Mutating a minibinder against the ribonuclease VapC

The surface that this binder covers on VapC, a ribonuclease from the Terrabacteria group, is made of helices, a short stretch of strand and neighbouring loops, with a mix of nonpolar and charged side chains. The 80-residue minibinder lays its second and third helices across it.

Target sequence: MTSAREVLVIDASAVVAALVDTSSRGSWAEHLLLHPLAAPHLLDVEVTSSLRRAVATGALPPAAAADALDRFDELSIDRFPFRPFSTRIWSLRSAVSSYDAWYVAVAEALGAPLATLDRRLAGSPGPRCEFLVP

Starting binder sequence: SPDPESVAAALFSVAAKSRSVFANREALSDDELFDAFSSLGSQLNQLRKQVSEDDPDLAPVYNDVLNEHVRRAMEVFKER

Structure prediction before any mutation:
């Protein structure tokens, strides 16, 4: 191994893009999968929910969503519980949603960047982590 | 540009503090652990800006200190 890659905290927007998006955003997100990955346990629900919505709206065929879920299950992503972060998540309540704050708090605790497609989150006041955006 | 010896000293200080917080983790609350690890992470982010990615001396030291800090943080928070 000629280089080690840093740990990234990854959110559902980036995971879904890596799995199903054929645009340049998908290509960018696919490169994130080469890193060691971390996320809150929330990630599993959010990825599943995003794929469900894509099928329901006709944006993604059911077979493609099923394939994406299989590929998601193969990814090695360390998961983090809620409780150690609950105070920080609450302190962020006026700046970001609690859903986003859980990802932010994990990134802050690890000293790792949060990879996301959400540029509004990346520009929000409150988070003290670095962000990776396309 | 920052003095390389002062940057190295700051990196070793972060490493020492990271080890100390980790060694005492069972005596610290979740909030104390979060504050300590996130503060050290923020210090590493600022030091990153002072280390050239091409620096043959400081870049390996920065990467080692960061990787060990992240490893400790993952162990602390993954199981709580």
């Amino acid at each position: 191994m000629t280089s080690a890659r840093e740990v990234l905290v990854i959110d559902a927007s980036a995971v879904v893009a890596a799995l199903v998006d054929t645009s340049s955003r998908g290509s960018w997100a696919e490169h994130l999968l080469l890193h060691p990955l971390a996320a809150p346990h929330l990630l599993d629900v959010e990825v599943t929910s995003s794929l469900r919505r894509a099928v329901a709206t006709g944006a993604l065929p059911p077979a493609a969503a099923a394939d994406a879920l299989d590929r998601f299950d193969e990814l090695s992503i360390d998961r983090f519980p809620f409780r150690p972060f609950s105070t920080r998540i609450w302190s962020l309540r006026s700046a970001v949603s609690s859903y986003d704050a859980w990802y932010v708090a994990v990134a802050e605790a690890l000293g790792a960047p949060l990879a996301t497609l959400d540029r509004r989150l990346a520009g929000s006041p409150g988070p003290r982590c670095e962000f990776l955006v396309p | 540009s920052p003095d390389p010896e002062s940057v190295a000293a700051a990196l070793f200080s972060v490493a020492a503090k990271s080890r100390s917080v980790f060694a005492n983790r069972e005596a610290l609350s979740d909030d104390e652990l979060f504050d300590a690890f996130s503060s050290l992470g923020s210090q590493l982010n600022q030091l990153r800006k002072q280390v050239s990615e091409d620096d043959p001396d400081l870049a390996p030291v920065y990467n080692d200190v960061l990787n060990e800090h992240v490893r400790r943080a993952m162990e602390v928070f993954k199981e709580r």

All structures and binding effects here are model predictions, and experiments might show something different. Each design is made from the best one so far, called the current lead, and compared with it. The starting binder is the first lead.

What does F34→E/K78→I do to the starting binder? F34, on helix 2, sits against the target's F85, R88, A105, E108 and A109, while K78, on helix 3, lies on the target's D78 and F80 and forms a salt bridge with that aspartate. Predicted affinity decreases sharply, and the binder can no longer be placed reliably. A charge in the largely nonpolar pocket around F34 is a plausible cause, though this pair cannot separate the two mutations.

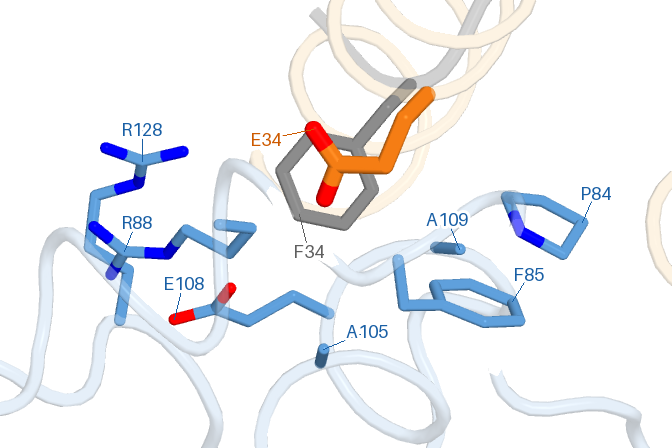
F34→E, with the old side chain in gray, the new one in orange, and target residues P84, F85, R88, A105, E108, A109 and R128 in blue. Each close-up shows one of several predicted models, with close polar atoms joined by dashes; some don't hold up in repeat predictions, and the text doesn't count them.

What if that lysine alone, with its salt bridge to the target's D78, is changed by K78→M? The mutation is predicted to be neutral and is not kept. Methionine still rests on the target's D78 and F80, which suggests that the charge pairing is dispensable.

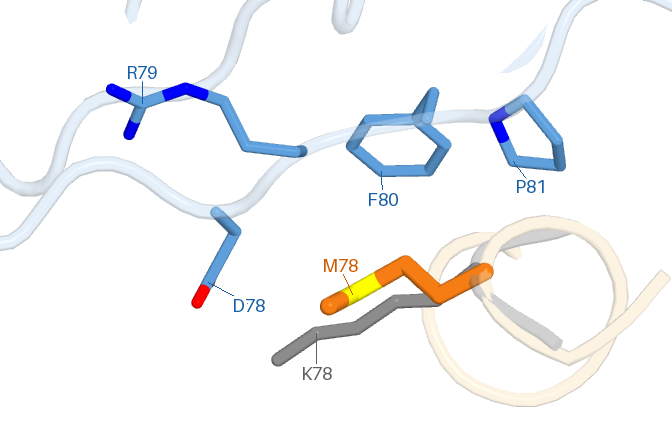
K78→M beside target residues D78, R79, F80 and P81.

How does H69→Y fare on helix 3, where the histidine only grazes the target's L110? Predicted affinity is about the same, so the current lead stands. Tyrosine lies against the target's L110 and G111 and hydrogen bonds to the backbone of A109 and G111. These added contacts leave the lack of gain unexplained.

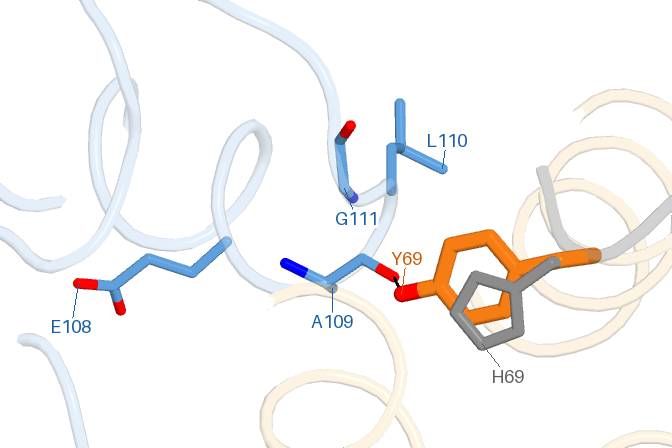
H69→Y with target residues E108, A109, L110 and G111.

What follows from L66→R, which replaces a helix 3 leucine in faint contact with the target's G111? Predicted affinity increases, and this design becomes the current lead. Arginine forms a salt bridge with E6 in a target loop. Its length and positive charge probably let it use a partner that leucine cannot.

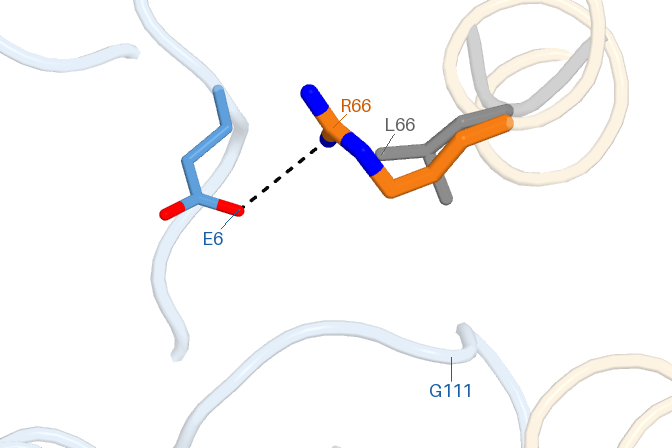
L66→R with target residues E6 and G111.

On helix 2, S42 just brushes the target's R128, so what is the effect of S42→E? It is predicted to be neutral and is not carried forward. The glutamate lies along the target's R128 and forms a salt bridge with it, and the binder's R48 gains one with the target's E130. These pairs may only just repay the cost of drawing their charges away from water.

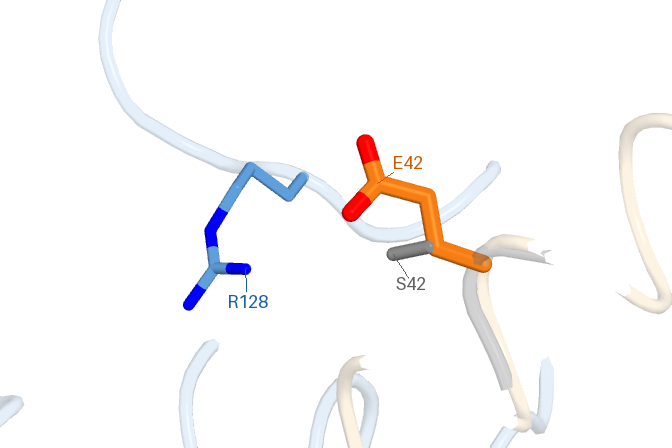
S42→E next to target residue R128.

What happens with D30→N/N45→R, on helix 2, where D30 touches the target's P84 and N45 touches its E130? The pair is predicted to be beneficial and joins L66→R in the current lead. N30 stays against P84, while R45 keeps the E130 contact and hydrogen bonds to the backbone of the target's R128. The binder's N67 also gains a hydrogen bond to the target's backbone at A4. The new bonds and a more positive charge near E130 may help, but neither mutation can be credited alone.

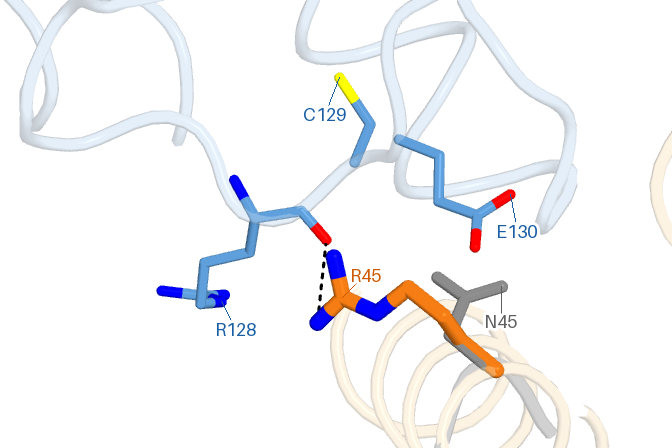
N45→R with target residues R128, C129 and E130.

How does the current lead respond to S38→K, at a helix 2 serine that rests on the target's E108? The mutation is predicted to be harmful and is dropped. Lysine touches the target's E108 and R128 but comes close to its R88, and the binder's N67 loses its hydrogen bond. Repulsion from R88 likely outweighs any attraction to the glutamate.

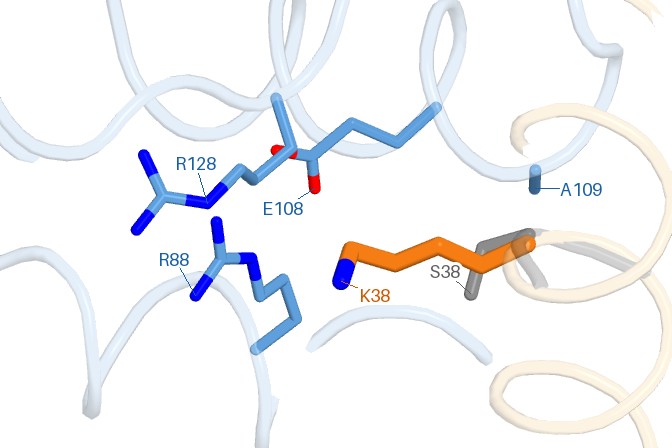
S38→K among target residues R88, E108, A109 and R128.

In the current lead, R48 on helix 2 forms salt bridges with the target's E6 and E130. What does R48→K change? Predicted affinity holds steady, and arginine stays. Lysine pairs only with E130, and the binder's N67 again loses its hydrogen bond, so neither that bond nor this position's bridge to E6 seems essential.

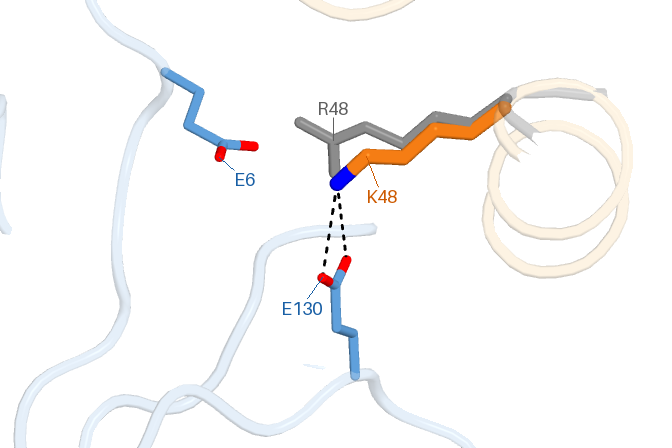
R48→K with target residues E6 and E130.

What about F37→K, at a helix 2 ring that makes only marginal contact with the target's E108 and A109? Predicted affinity decreases, so phenylalanine is retained. Lysine touches the same residues just as lightly, but the binder's R66 loses its salt bridge to the target's E6. The effect may be indirect, perhaps because the ring helps hold the binder's helices in position.

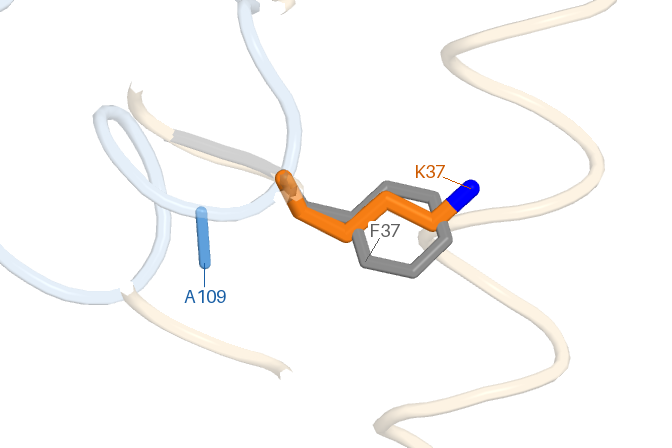
F37→K near target residue A109.

V70, on helix 3, sits against the target's V7. How does V70→F turn out? It is predicted to be deleterious, and the current lead is unchanged. The ring reaches the target's E6, V7, L110, G111 and A112, while the binder's R66 loses its bridge to E6. The extra bulk probably crowds that pairing, and broader contact does not make up for it.

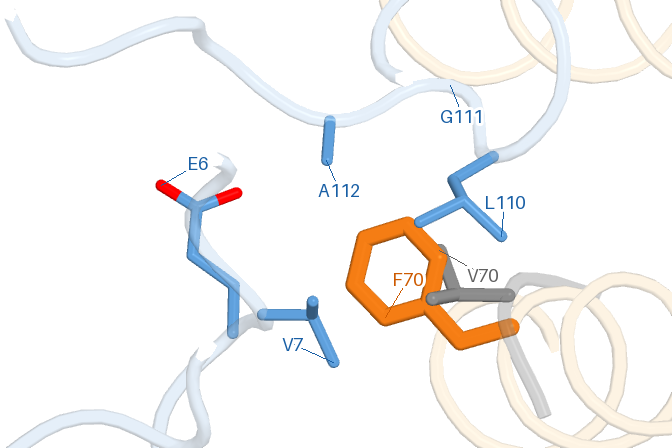
V70→F among target residues E6, V7, L110, G111 and A112.

What comes of D64→E/F77→Q on helix 3? D64 scarcely reaches the target's S3, whereas F77 nestles among its F80, P84, F85 and A109. The pair is predicted to be very harmful and is discarded. No dependable bound arrangement emerges. Trading an aromatic ring for a polar amide in a nonpolar patch is the likelier cause, although the mutations are not separated here.

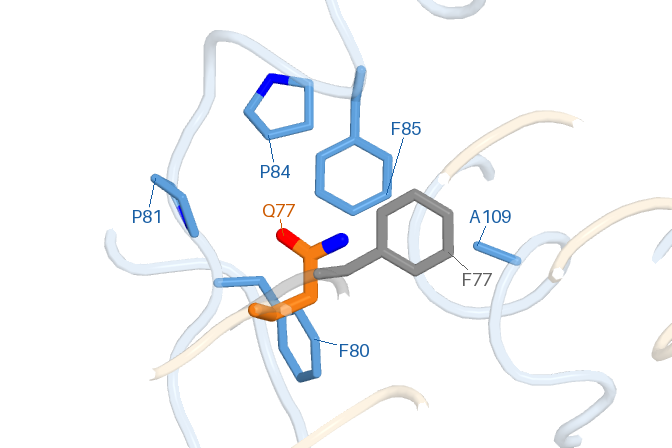
F77→Q with target residues F80, P81, P84, F85 and A109.

N63, also on helix 3, likewise only skims the target's S3. What does N63→F do? The mutation is predicted to be harmless, but brings no gain and is not adopted. The ring finds no lasting contact with the target, and the binder's N67 loses its hydrogen bond. This position is probably too peripheral to bury a nonpolar group.

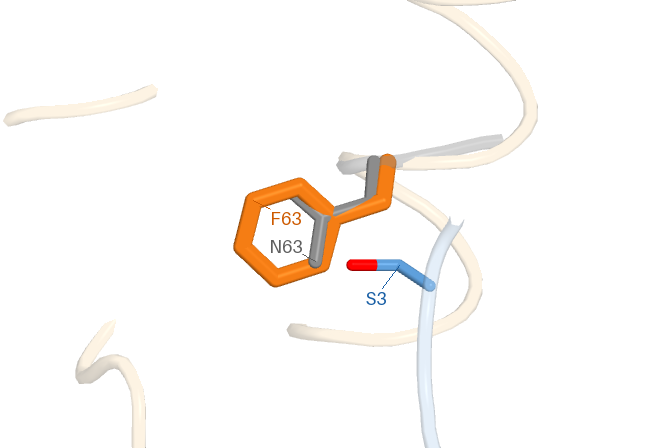
N63→F near target residue S3.

How does H69→M/A73→Y compare, given that the binder's H69 grazes the target's L110 and its A73 sits directly on that leucine? Predicted affinity decreases greatly, and neither mutation is kept. M69 has no stable target contact, and Y73 still touches L110. Elsewhere, the binder's S38 and R66 part from the target's E108 and E6, respectively. Tyrosine may wedge the surfaces apart, though a contribution from methionine cannot be excluded.

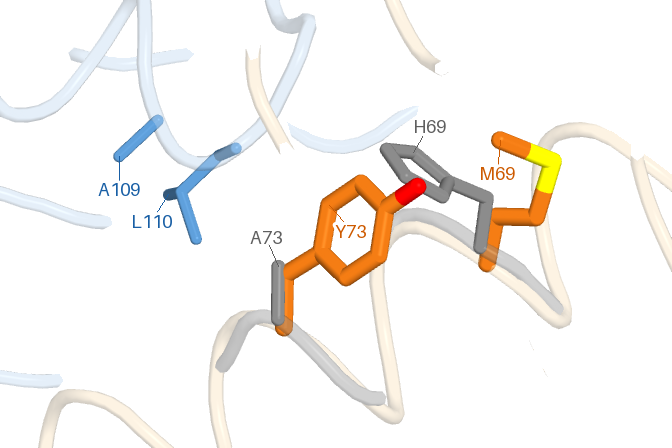
H69→M/A73→Y with target residues A109 and L110.

What is the result of K78→Q, at the lysine that lies on the target's F80 and pairs with its D78? Predicted affinity is essentially unchanged, and lysine remains. Glutamine touches both residues and hydrogen bonds to D78, while the binder's N67 loses its own hydrogen bond. As with methionine, a fairly long side chain covering this spot appears sufficient without a charge.

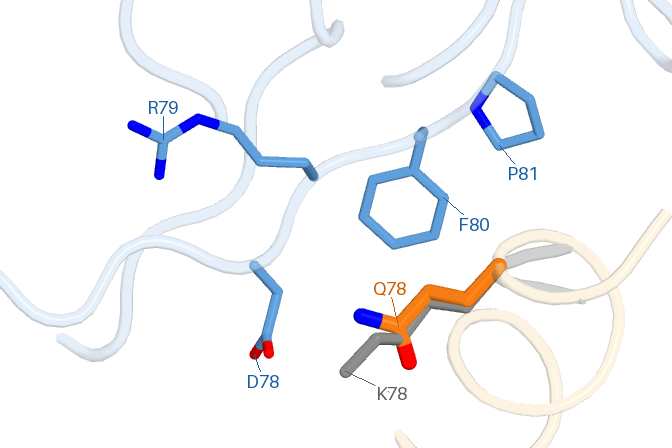
K78→Q beside target residues D78, R79, F80 and P81.

How does F77→A fare, trimming the ring that contacts the target's F80, P84, F85 and A109? It is predicted to be strongly deleterious and is rejected. The model cannot settle on a position for the binder. Because this mutation stands alone and adds no polar group, it points to lost nonpolar packing, which would also fit the earlier design with glutamine here.

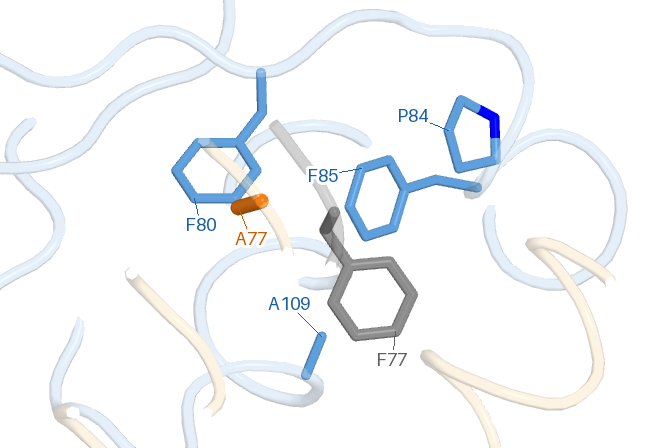
F77→A with target residues F80, P84, F85 and A109.

What happens when A73→E replaces the alanine resting on the target's L110? Predicted affinity decreases steeply, and alanine stays. Glutamate still touches L110, but the binder's S38 leaves the target's E108, and the binder's R45 and N67 lose their hydrogen bonds to the target backbone. Together with the tyrosine design, this suggests too little room for a larger side chain, with burial of a charge as a possible further cost.

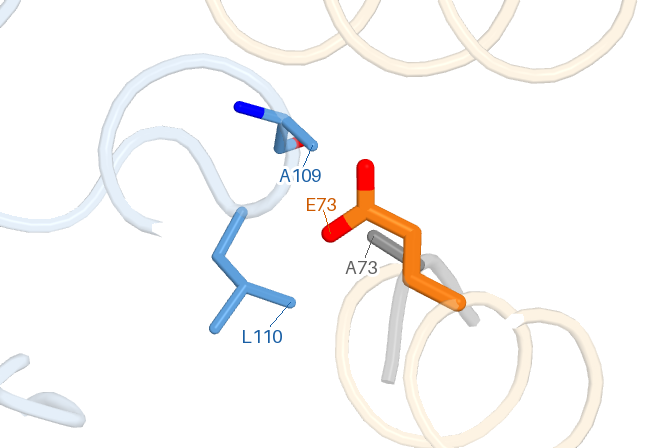
A73→E with target residues A109 and L110.

The best design overall carries D30→N/N45→R/L66→R. Its predicted affinity is far higher than that of the starting binder, and its interface is modelled with confidence.

Final binder sequence: SPDPESVAAALFSVAAKSRSVFANREALSNDELFDAFSSLGSQLRQLRKQVSEDDPDLAPVYNDVRNEHVRRAMEVFKER

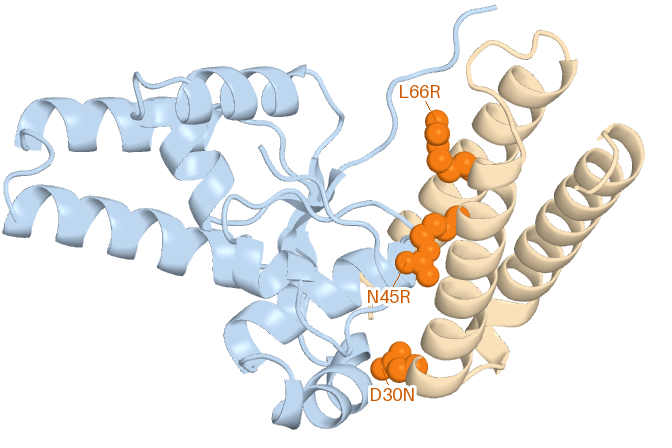
The whole final complex, with the target in pale blue, the binder in pale orange and the side chains of D30→N/N45→R/L66→R as orange spheres.

Against this face of VapC, the predictions favor a closely fitting nonpolar centre. The binder's F77 supplies an aromatic ring for the target's F80, P84, F85 and A109. The binder's F34 probably serves likewise in the adjoining pocket, though it is changed only as part of a pair. The binder's M74, against the target's V7, F80 and L110, and its D31, hydrogen bonded to the target's T87, belong to the interface but are untested. Compact side chains are favored at binder positions 38, 70 and 73, where serine, valine and alanine fit.

At the rim, the predictions favor long, positive side chains facing the target's loop glutamates: arginine at binder position 66 for E6, and arginine at 45, introduced together with asparagine at 30, near E130. Binder positions 42, 48, 63, 69 and 78 accept the single mutations tried, without gain. The changes to avoid are removing the binder's central rings, adding bulk at 70 or 73, and placing lysine at 37 or at 38, where it approaches the target's R88.